The target is peptidyl-prolyl cis-trans isomerase C.

Target sequence: MANKVKASHILVDKHSQAEKIHDQVTKHNFSNLAKNFSTCPSRKKGGNLGEFGRGQMVKEFDKVVFAMEVGEISKPVKTKFGYHIIMRTK

Starting minibinder: MSREEREDLRMAKETFRENRRRYEEVKREGLLSEEEERDYEEMLREMERYIRAKRGRRAIAVSFDIMVLYNRALERRAAR

The predicted pose of the binder on its target:
């Protein structure tokens, strides 16, 4: 089983903010929205988290990203860090 | 400060100390690239700045990216 993916994310503090971002996000503008709104240092790289395997992220994030298709953008995902919008890129 | 903010700040301080200990572990074992070491150190400084500013929620958010690097290092250790 191929156990590595590549993904980007946008992390925000509030669910309402995550919903607003999800309503407008596309593959094309994801990087810019991350740079403008994400609370994580990865915002500087357009939200790029690089490549990772199963079990390397918190459970809620891991469950979602490994079920996504390449190119898919998730609905908001709640973790102890806040609310994530995830885009799988590989 | 609200109760939630005090709890976030307490959690942020604990997470910061844990992430510093984890950095020393993975650095000592040579599990991070030079760029990853610089990134980890910058993120620890960013956490510390948010903690000094009483912004616990934001410090916790930074720790997500620290976790990514730490877990990458652990995967490399397991692959040896």

All the structures and outcomes here are computed predictions, and none has been tested experimentally.

## Round 1

Met11Glu + Met43Asp: predicted affinity improves, making this the template. Binder position 11 has no steady contact either way, and Asp43, on the second helix, rests against target Pro41 as methionine did. Binder Glu35 gains a salt bridge to target Lys45, while binder Phe64 loses touch with target Met57. Extra negative charge may suit this lysine-bearing patch, though neither mutation is tested alone.

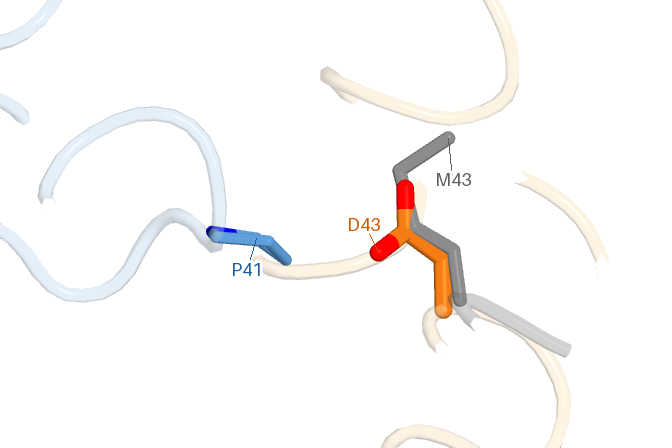
Met43Asp beside target Pro41, with the old side chain gray, the new one orange and target residues blue. Only one of the repeated predictions is pictured each time, with dashes for its possible hydrogen bonds; the text follows the consensus of the predictions, so the two can differ.

## Round 2

Asp39Glu + Arg58Lys + Met67Ile seems, in the model, to bind far more weakly than the template. Glu39 preserves the salt bridge to target Lys45, though binder Glu35 loses its own. On the third helix, Lys58 still pairs with target Asp13 but gives up arginine's packing against Thr39. Ile67 trades target Met57 and Val58 for Phe81, perhaps because a branched side chain lacks methionine's reach.

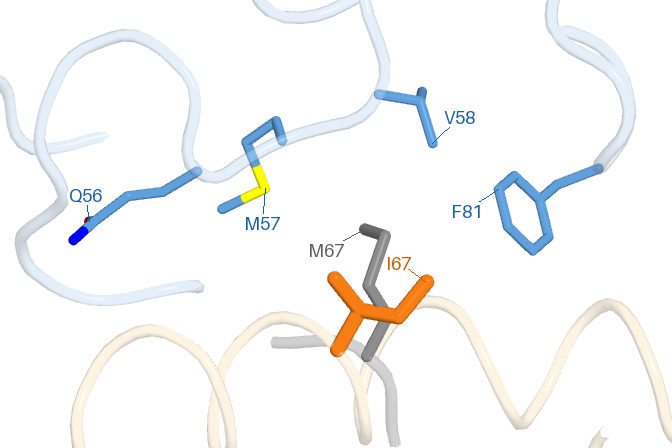
Met67Ile among target Gln56, Met57, Val58 and Phe81.

## Round 3

With Glu11Ala + Val62Gly + Arg72Thr, the template is expected to remain much the better binder. Position 11 stays clear of the target. Gly62 only grazes target Pro41, which valine covered, and Thr72 loses arginine's hydrogen bond to the target's Leu49 backbone. Glycine may also loosen the third helix. Binder Phe64 regains target Met57, apparently too little to compensate.

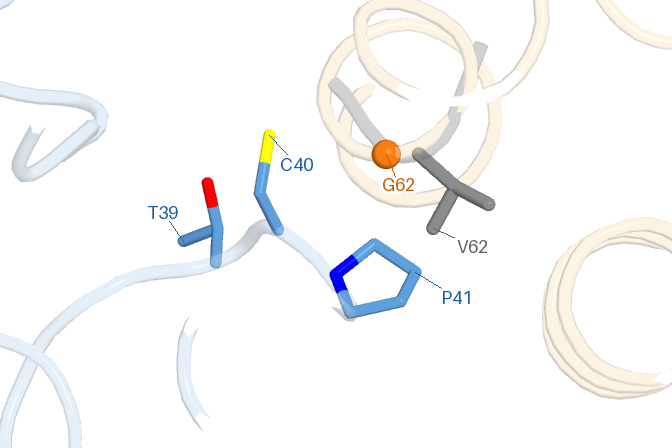
Val62Gly near target Thr39, Cys40 and Pro41.

## Round 4

Ala61Lys + Asp65Gln + Asn71Arg is predicted to be very detrimental. Where alanine made only glancing contact, Lys61 reaches target Leu11 and Thr39 and forms a salt bridge to Asp13. Arg71 moves its backbone hydrogen bond from target Gln56 to Met57. However, Gln65 drops aspartate's hydrogen bonds to target Ser42, and both it and binder Phe64 lose target Cys40. Those central contacts may matter more than the new ones.

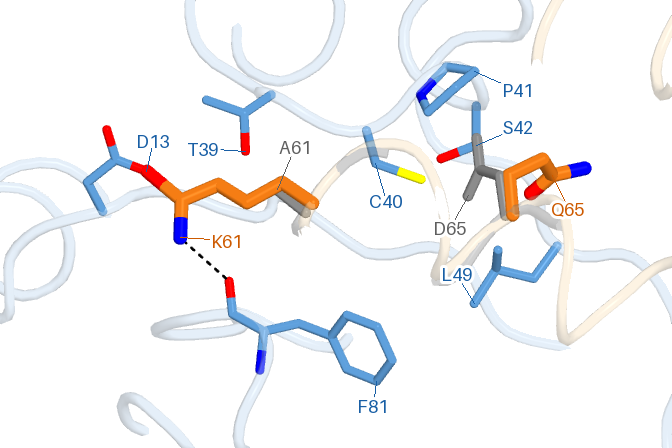
Ala61Lys and Asp65Gln with target Asp13, Thr39, Cys40, Pro41, Ser42, Leu49 and Phe81.

## Round 5

The computed affinity of Ile60Leu + Ala61Arg comes out far behind the template's. Leu60 scarcely reaches target Phe81, which isoleucine packed against. Arg61 pairs with target Asp13, but binder Arg57 loses its hydrogen bond to the target's Lys80 backbone and binder Arg58 leaves target Thr39. A long, positive side chain at 61 may crowd its neighbours.

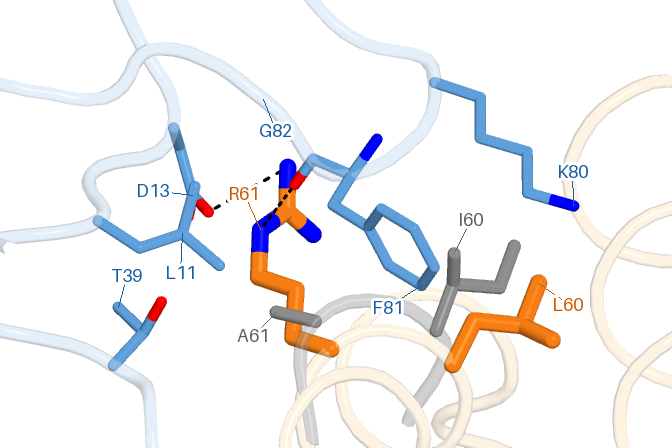
Ile60Leu and Ala61Arg near target Leu11, Asp13, Thr39, Lys80 and Phe81.

## Round 6

Glu46Arg + Asn71Arg + Glu75Leu: predicted affinity worsens. Arg46 exchanges a salt bridge with target Arg43 for packing on Pro41 and a probably repulsive approach to Lys44. Arg71 keeps a hydrogen bond to the target's Gln56 backbone and adds Met57. Leu75 still touches target Gln56 but cannot hydrogen-bond to it or pair with Lys4.

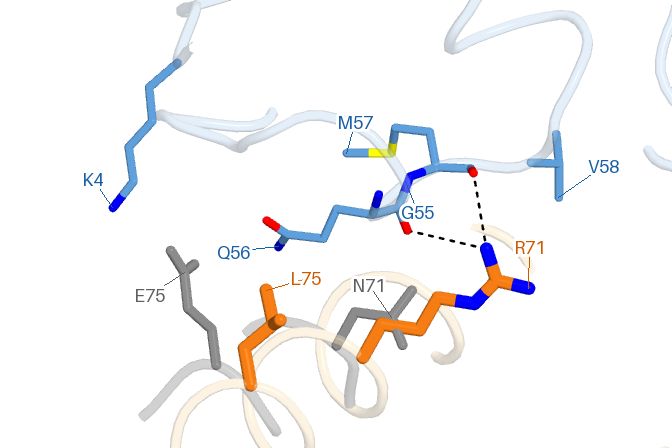
Asn71Arg and Glu75Leu near target Lys4, Gln56, Met57 and Val58.

## Round 7

Arg22Asn + Asp65Glu + Glu75Ala appears to have higher predicted affinity, and it becomes the template. Position 22 is away from the interface. Glu65 keeps the hydrogen bonds to target Ser42, and its extra length brings a hydrogen bond to His9 and packing on Leu49, a plausible source of the gain. Binder Arg57 also picks up target Asp13. Ala75 gives up the salt bridge to target Lys4, so that pair looks dispensable.

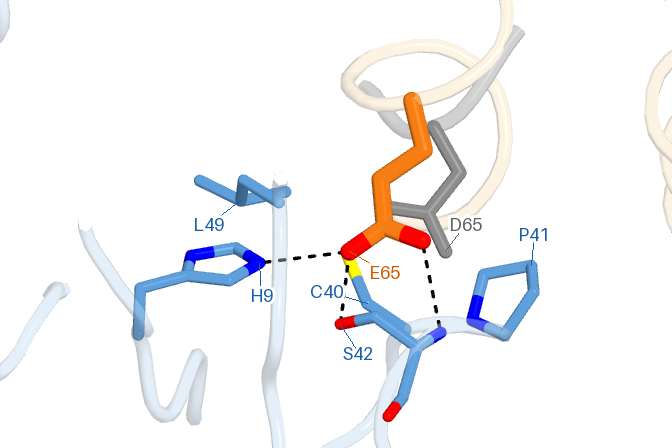
Asp65Glu among target His9, Cys40, Pro41, Ser42 and Leu49.

## Round 8

Make Phe64Ser + Glu65Ser + Arg72Tyr, and the template is predicted to win by a wide margin. The model cannot place this variant reliably, so only the old contacts are informative. Phe64 filled a pocket lined by target His9, Cys40, Leu49, Phe61, Phe81 and His84, which serine would leave largely empty. The hydrogen bonds made by binder Glu65 and Arg72 are at risk too.

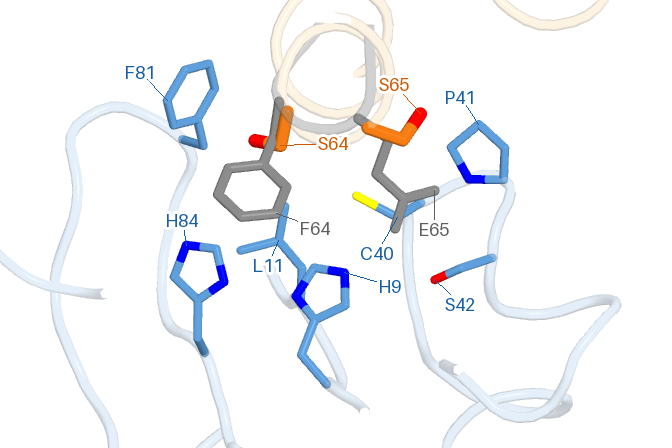
Phe64Ser and Glu65Ser laid onto the template's pose, near target His9, Cys40, Ser42, Phe81 and His84.

## Round 9

Phe64Ile + Arg72Tyr + Ala75Asn is likely, by prediction, to harm binding severely. Again there is no trustworthy pose. Isoleucine is hydrophobic but lacks the flat ring that seems to suit the pocket. Replacing binder Arg72, the partner of the target's Leu49 backbone, could contribute as well.

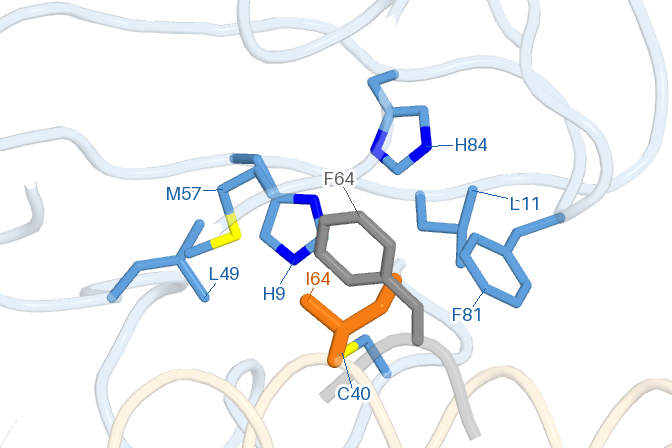
Phe64Ile with target His9, Leu11, Cys40, Leu49, Met57, Phe81 and His84.

## Round 10

Val62Ile + Phe64Leu + Glu65Lys finishes well behind the template in modelled affinity. Its placement is too uncertain to read contacts from. Besides enlarging the residue against target Pro41, it removes the pocket's aromatic ring and reverses the charge beside target His9 and Ser42.

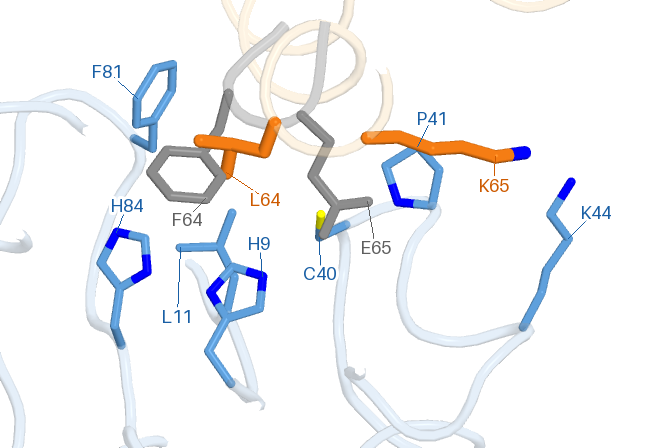
Phe64Leu and Glu65Lys near target His9, Cys40, Pro41, Lys44, Phe81 and His84.

## Round 11

Glu37Ile + Asp39Glu + Lys54Gly: predicted affinity rises, and this is the new template. Neither Ile37 in the second helix nor Gly54 in the following loop touches the target steadily. Glu39 keeps the salt bridge to target Lys45, and binder Arg57 loses its packing on target Asp13. The contacts don't explain the gain, but it suggests Asp39Glu was not the main problem in round 2.

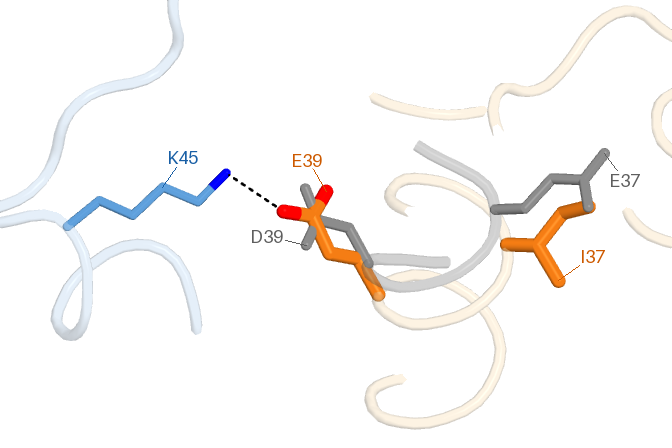
Asp39Glu and Glu37Ile, shown with target Lys45.

## Round 12

Glu39Asp + Asp43Met + Glu65Asp, which restores the starting residues at these positions, seems to lower the computed affinity. Asp39 still pairs with target Lys45, and Met43 still covers Pro41. In the current template, Glu65 holds only target Pro41 and the Ser42 backbone, so Asp65 actually adds contact with Cys40 and the Ser42 side chain. Binder Met67 loses target Phe81, but otherwise the contacts offer little explanation.

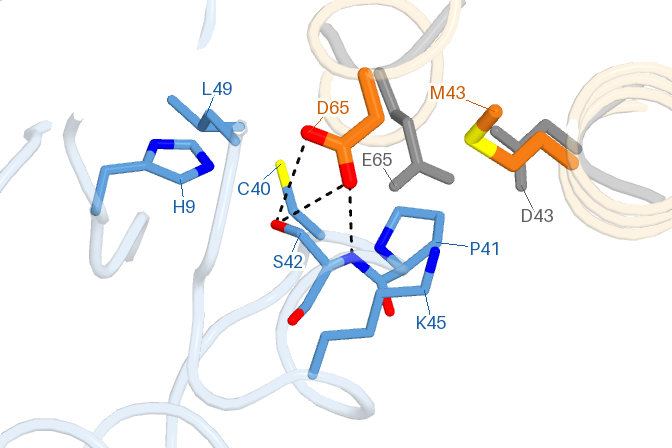
Glu65Asp and Asp43Met near target His9, Cys40, Pro41, Ser42, Lys45 and Leu49.

## Round 13

If Glu11Met + Arg58His + Ala75Met goes ahead, the template should be much the stronger binder in the model. His58 stays against target Thr39 but loses the salt bridge to Asp13, the likeliest cost. Met11 gives up a faint contact with target Lys80. New packing of Met75 on target Gln56, and extra hydrogen bonds from binder Arg57 and Glu65, do not rescue it.

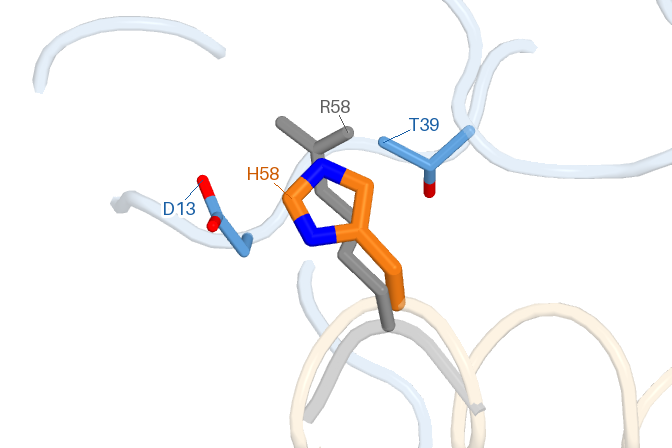
Arg58His beside target Asp13 and Thr39.

## Round 14

Glu11His + Arg58Phe + Phe64Met is expected to be highly unfavorable for binding. No dependable pose emerges. Phe58 has no charge to offer target Asp13, and flexible Met64 may be a poor substitute for a rigid ring in the pocket.

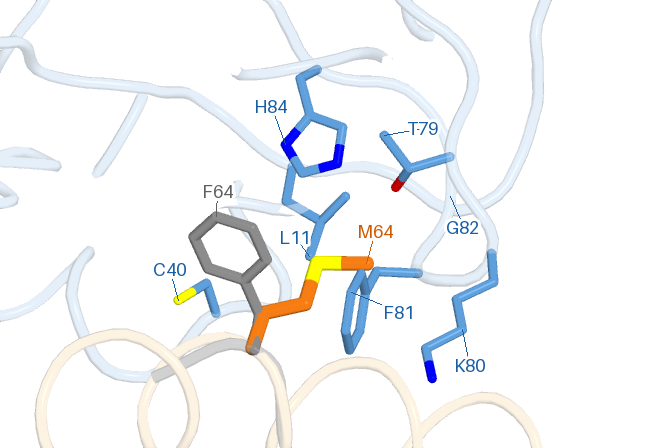
Phe64Met laid onto the template's pose, near target Leu11, Cys40, Phe81 and His84.

## Round 15

The predicted affinity of Glu11Gln + Glu65Lys + Ala75Val falls far short of the template's. The model cannot settle on a binding position, even with binder Phe64 intact. Positions 11 and 75 were only brushing the target, so suspicion falls on Lys65, which replaces an acceptor for the target's Ser42 backbone with a positive donor.

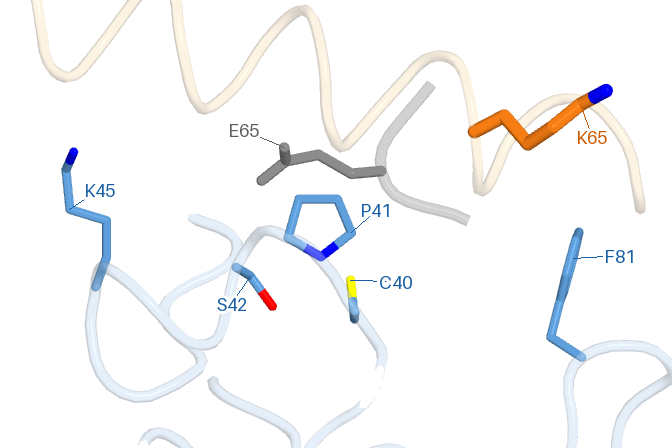
Glu65Lys near target Cys40, Pro41, Ser42, Lys45 and Phe81.

## Round 16

Arg57Lys + Phe64Leu + Glu65Leu: predicted affinity drops sharply. Lys57 loses the hydrogen bond to the target's Lys80 backbone. Leu64 retains target His9, Met57 and Phe81 but misses Cys40, Leu49, Phe61 and His84, suggesting an underfilled pocket. Leu65 lies against target Cys40 and Pro41 but cannot hydrogen-bond to Ser42. Elsewhere, binder Asp43 leaves target Pro41, and binder Arg72 shifts from target Leu49 to Glu51.

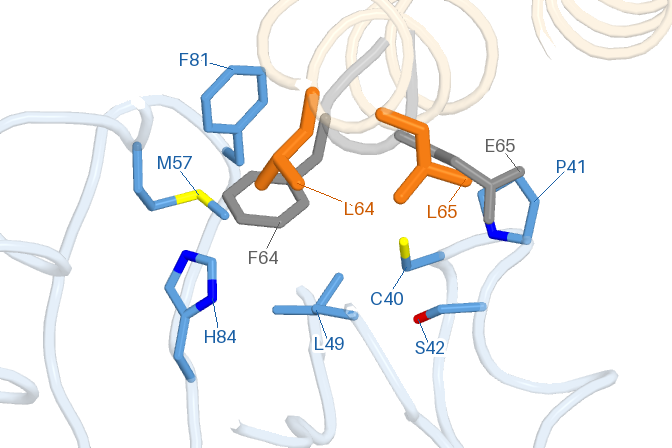
Phe64Leu and Glu65Leu among target Cys40, Pro41, Ser42, Leu49, Met57, Phe81 and His84.

## Round 17

Arg58Ser + Glu65Gln + Arg72Leu appears, as modelled, to bind less tightly than the template. Ser58 reaches neither target Asp13 nor Thr39. Gln65 and Leu72 lose the hydrogen bonds to the target's Ser42 and Leu49 backbones, respectively. Binder Phe64 also slips away from target Cys40 and Met57, so these polar contacts may help seat the ring.

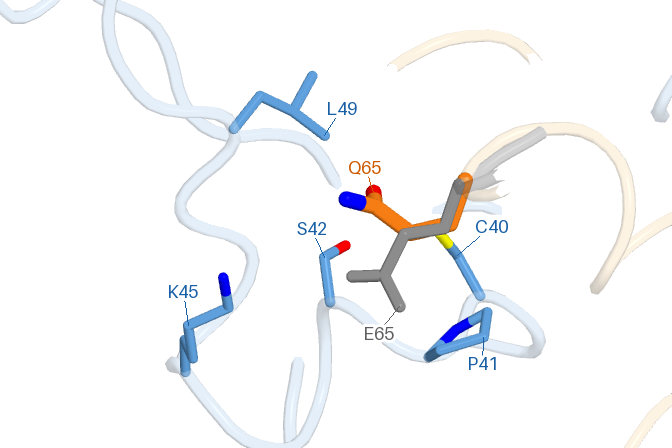
Glu65Gln near target Cys40, Pro41, Ser42, Lys45 and Leu49.

## The final design

The best design is the round 11 template, which has a confidently modelled interface and is predicted to bind far better than the start. It carries Met11Glu + Arg22Asn + Glu37Ile + Asp39Glu + Met43Asp + Lys54Gly + Asp65Glu + Glu75Ala.

Final sequence: MSREEREDLREAKETFRENRRNYEEVKREGLLSEEEIREYEEDLREMERYIRAGRGRRAIAVSFEIMVLYNRALARRAAR

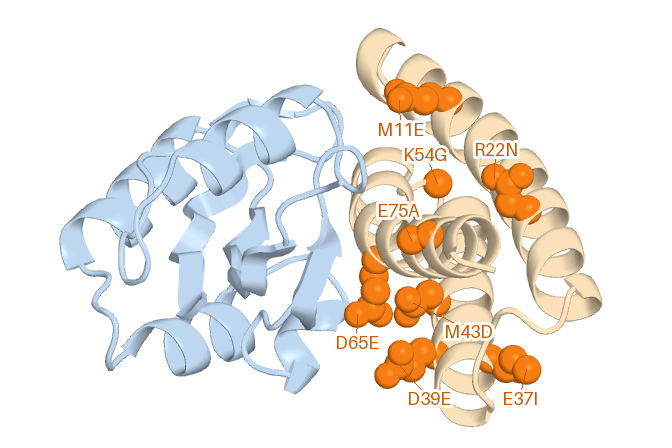
The final complex, with the target pale blue, the binder pale orange and side chains that differ from the start as orange spheres.

Since mutations always came in groups, preferences at single positions are inferences. The predictions favor a third helix that puts Phe64 into the target's pocket of histidines and hydrophobic residues, with an acid at 65, preferably glutamate, facing target Ser42. Around these, they favor hydrophobic binder residues: Ile60 on target Phe81, Val62 on Pro41, and Met67 and Val68 on Met57.

At the rim, they favor binder Arg58 against target Asp13 and Thr39, with Arg57, Asn71 and Arg72 hydrogen-bonding to the target backbone at Lys80, Gln56 and Leu49. On the binder's second helix, acids suit the target's positive patch, with Glu39 meeting Lys45 and Glu42 meeting Lys44.

They argue against a non-aromatic residue at binder position 64, a neutral or positive one at 65, a long basic one at 61, and replacing the arginines at 58 and 72.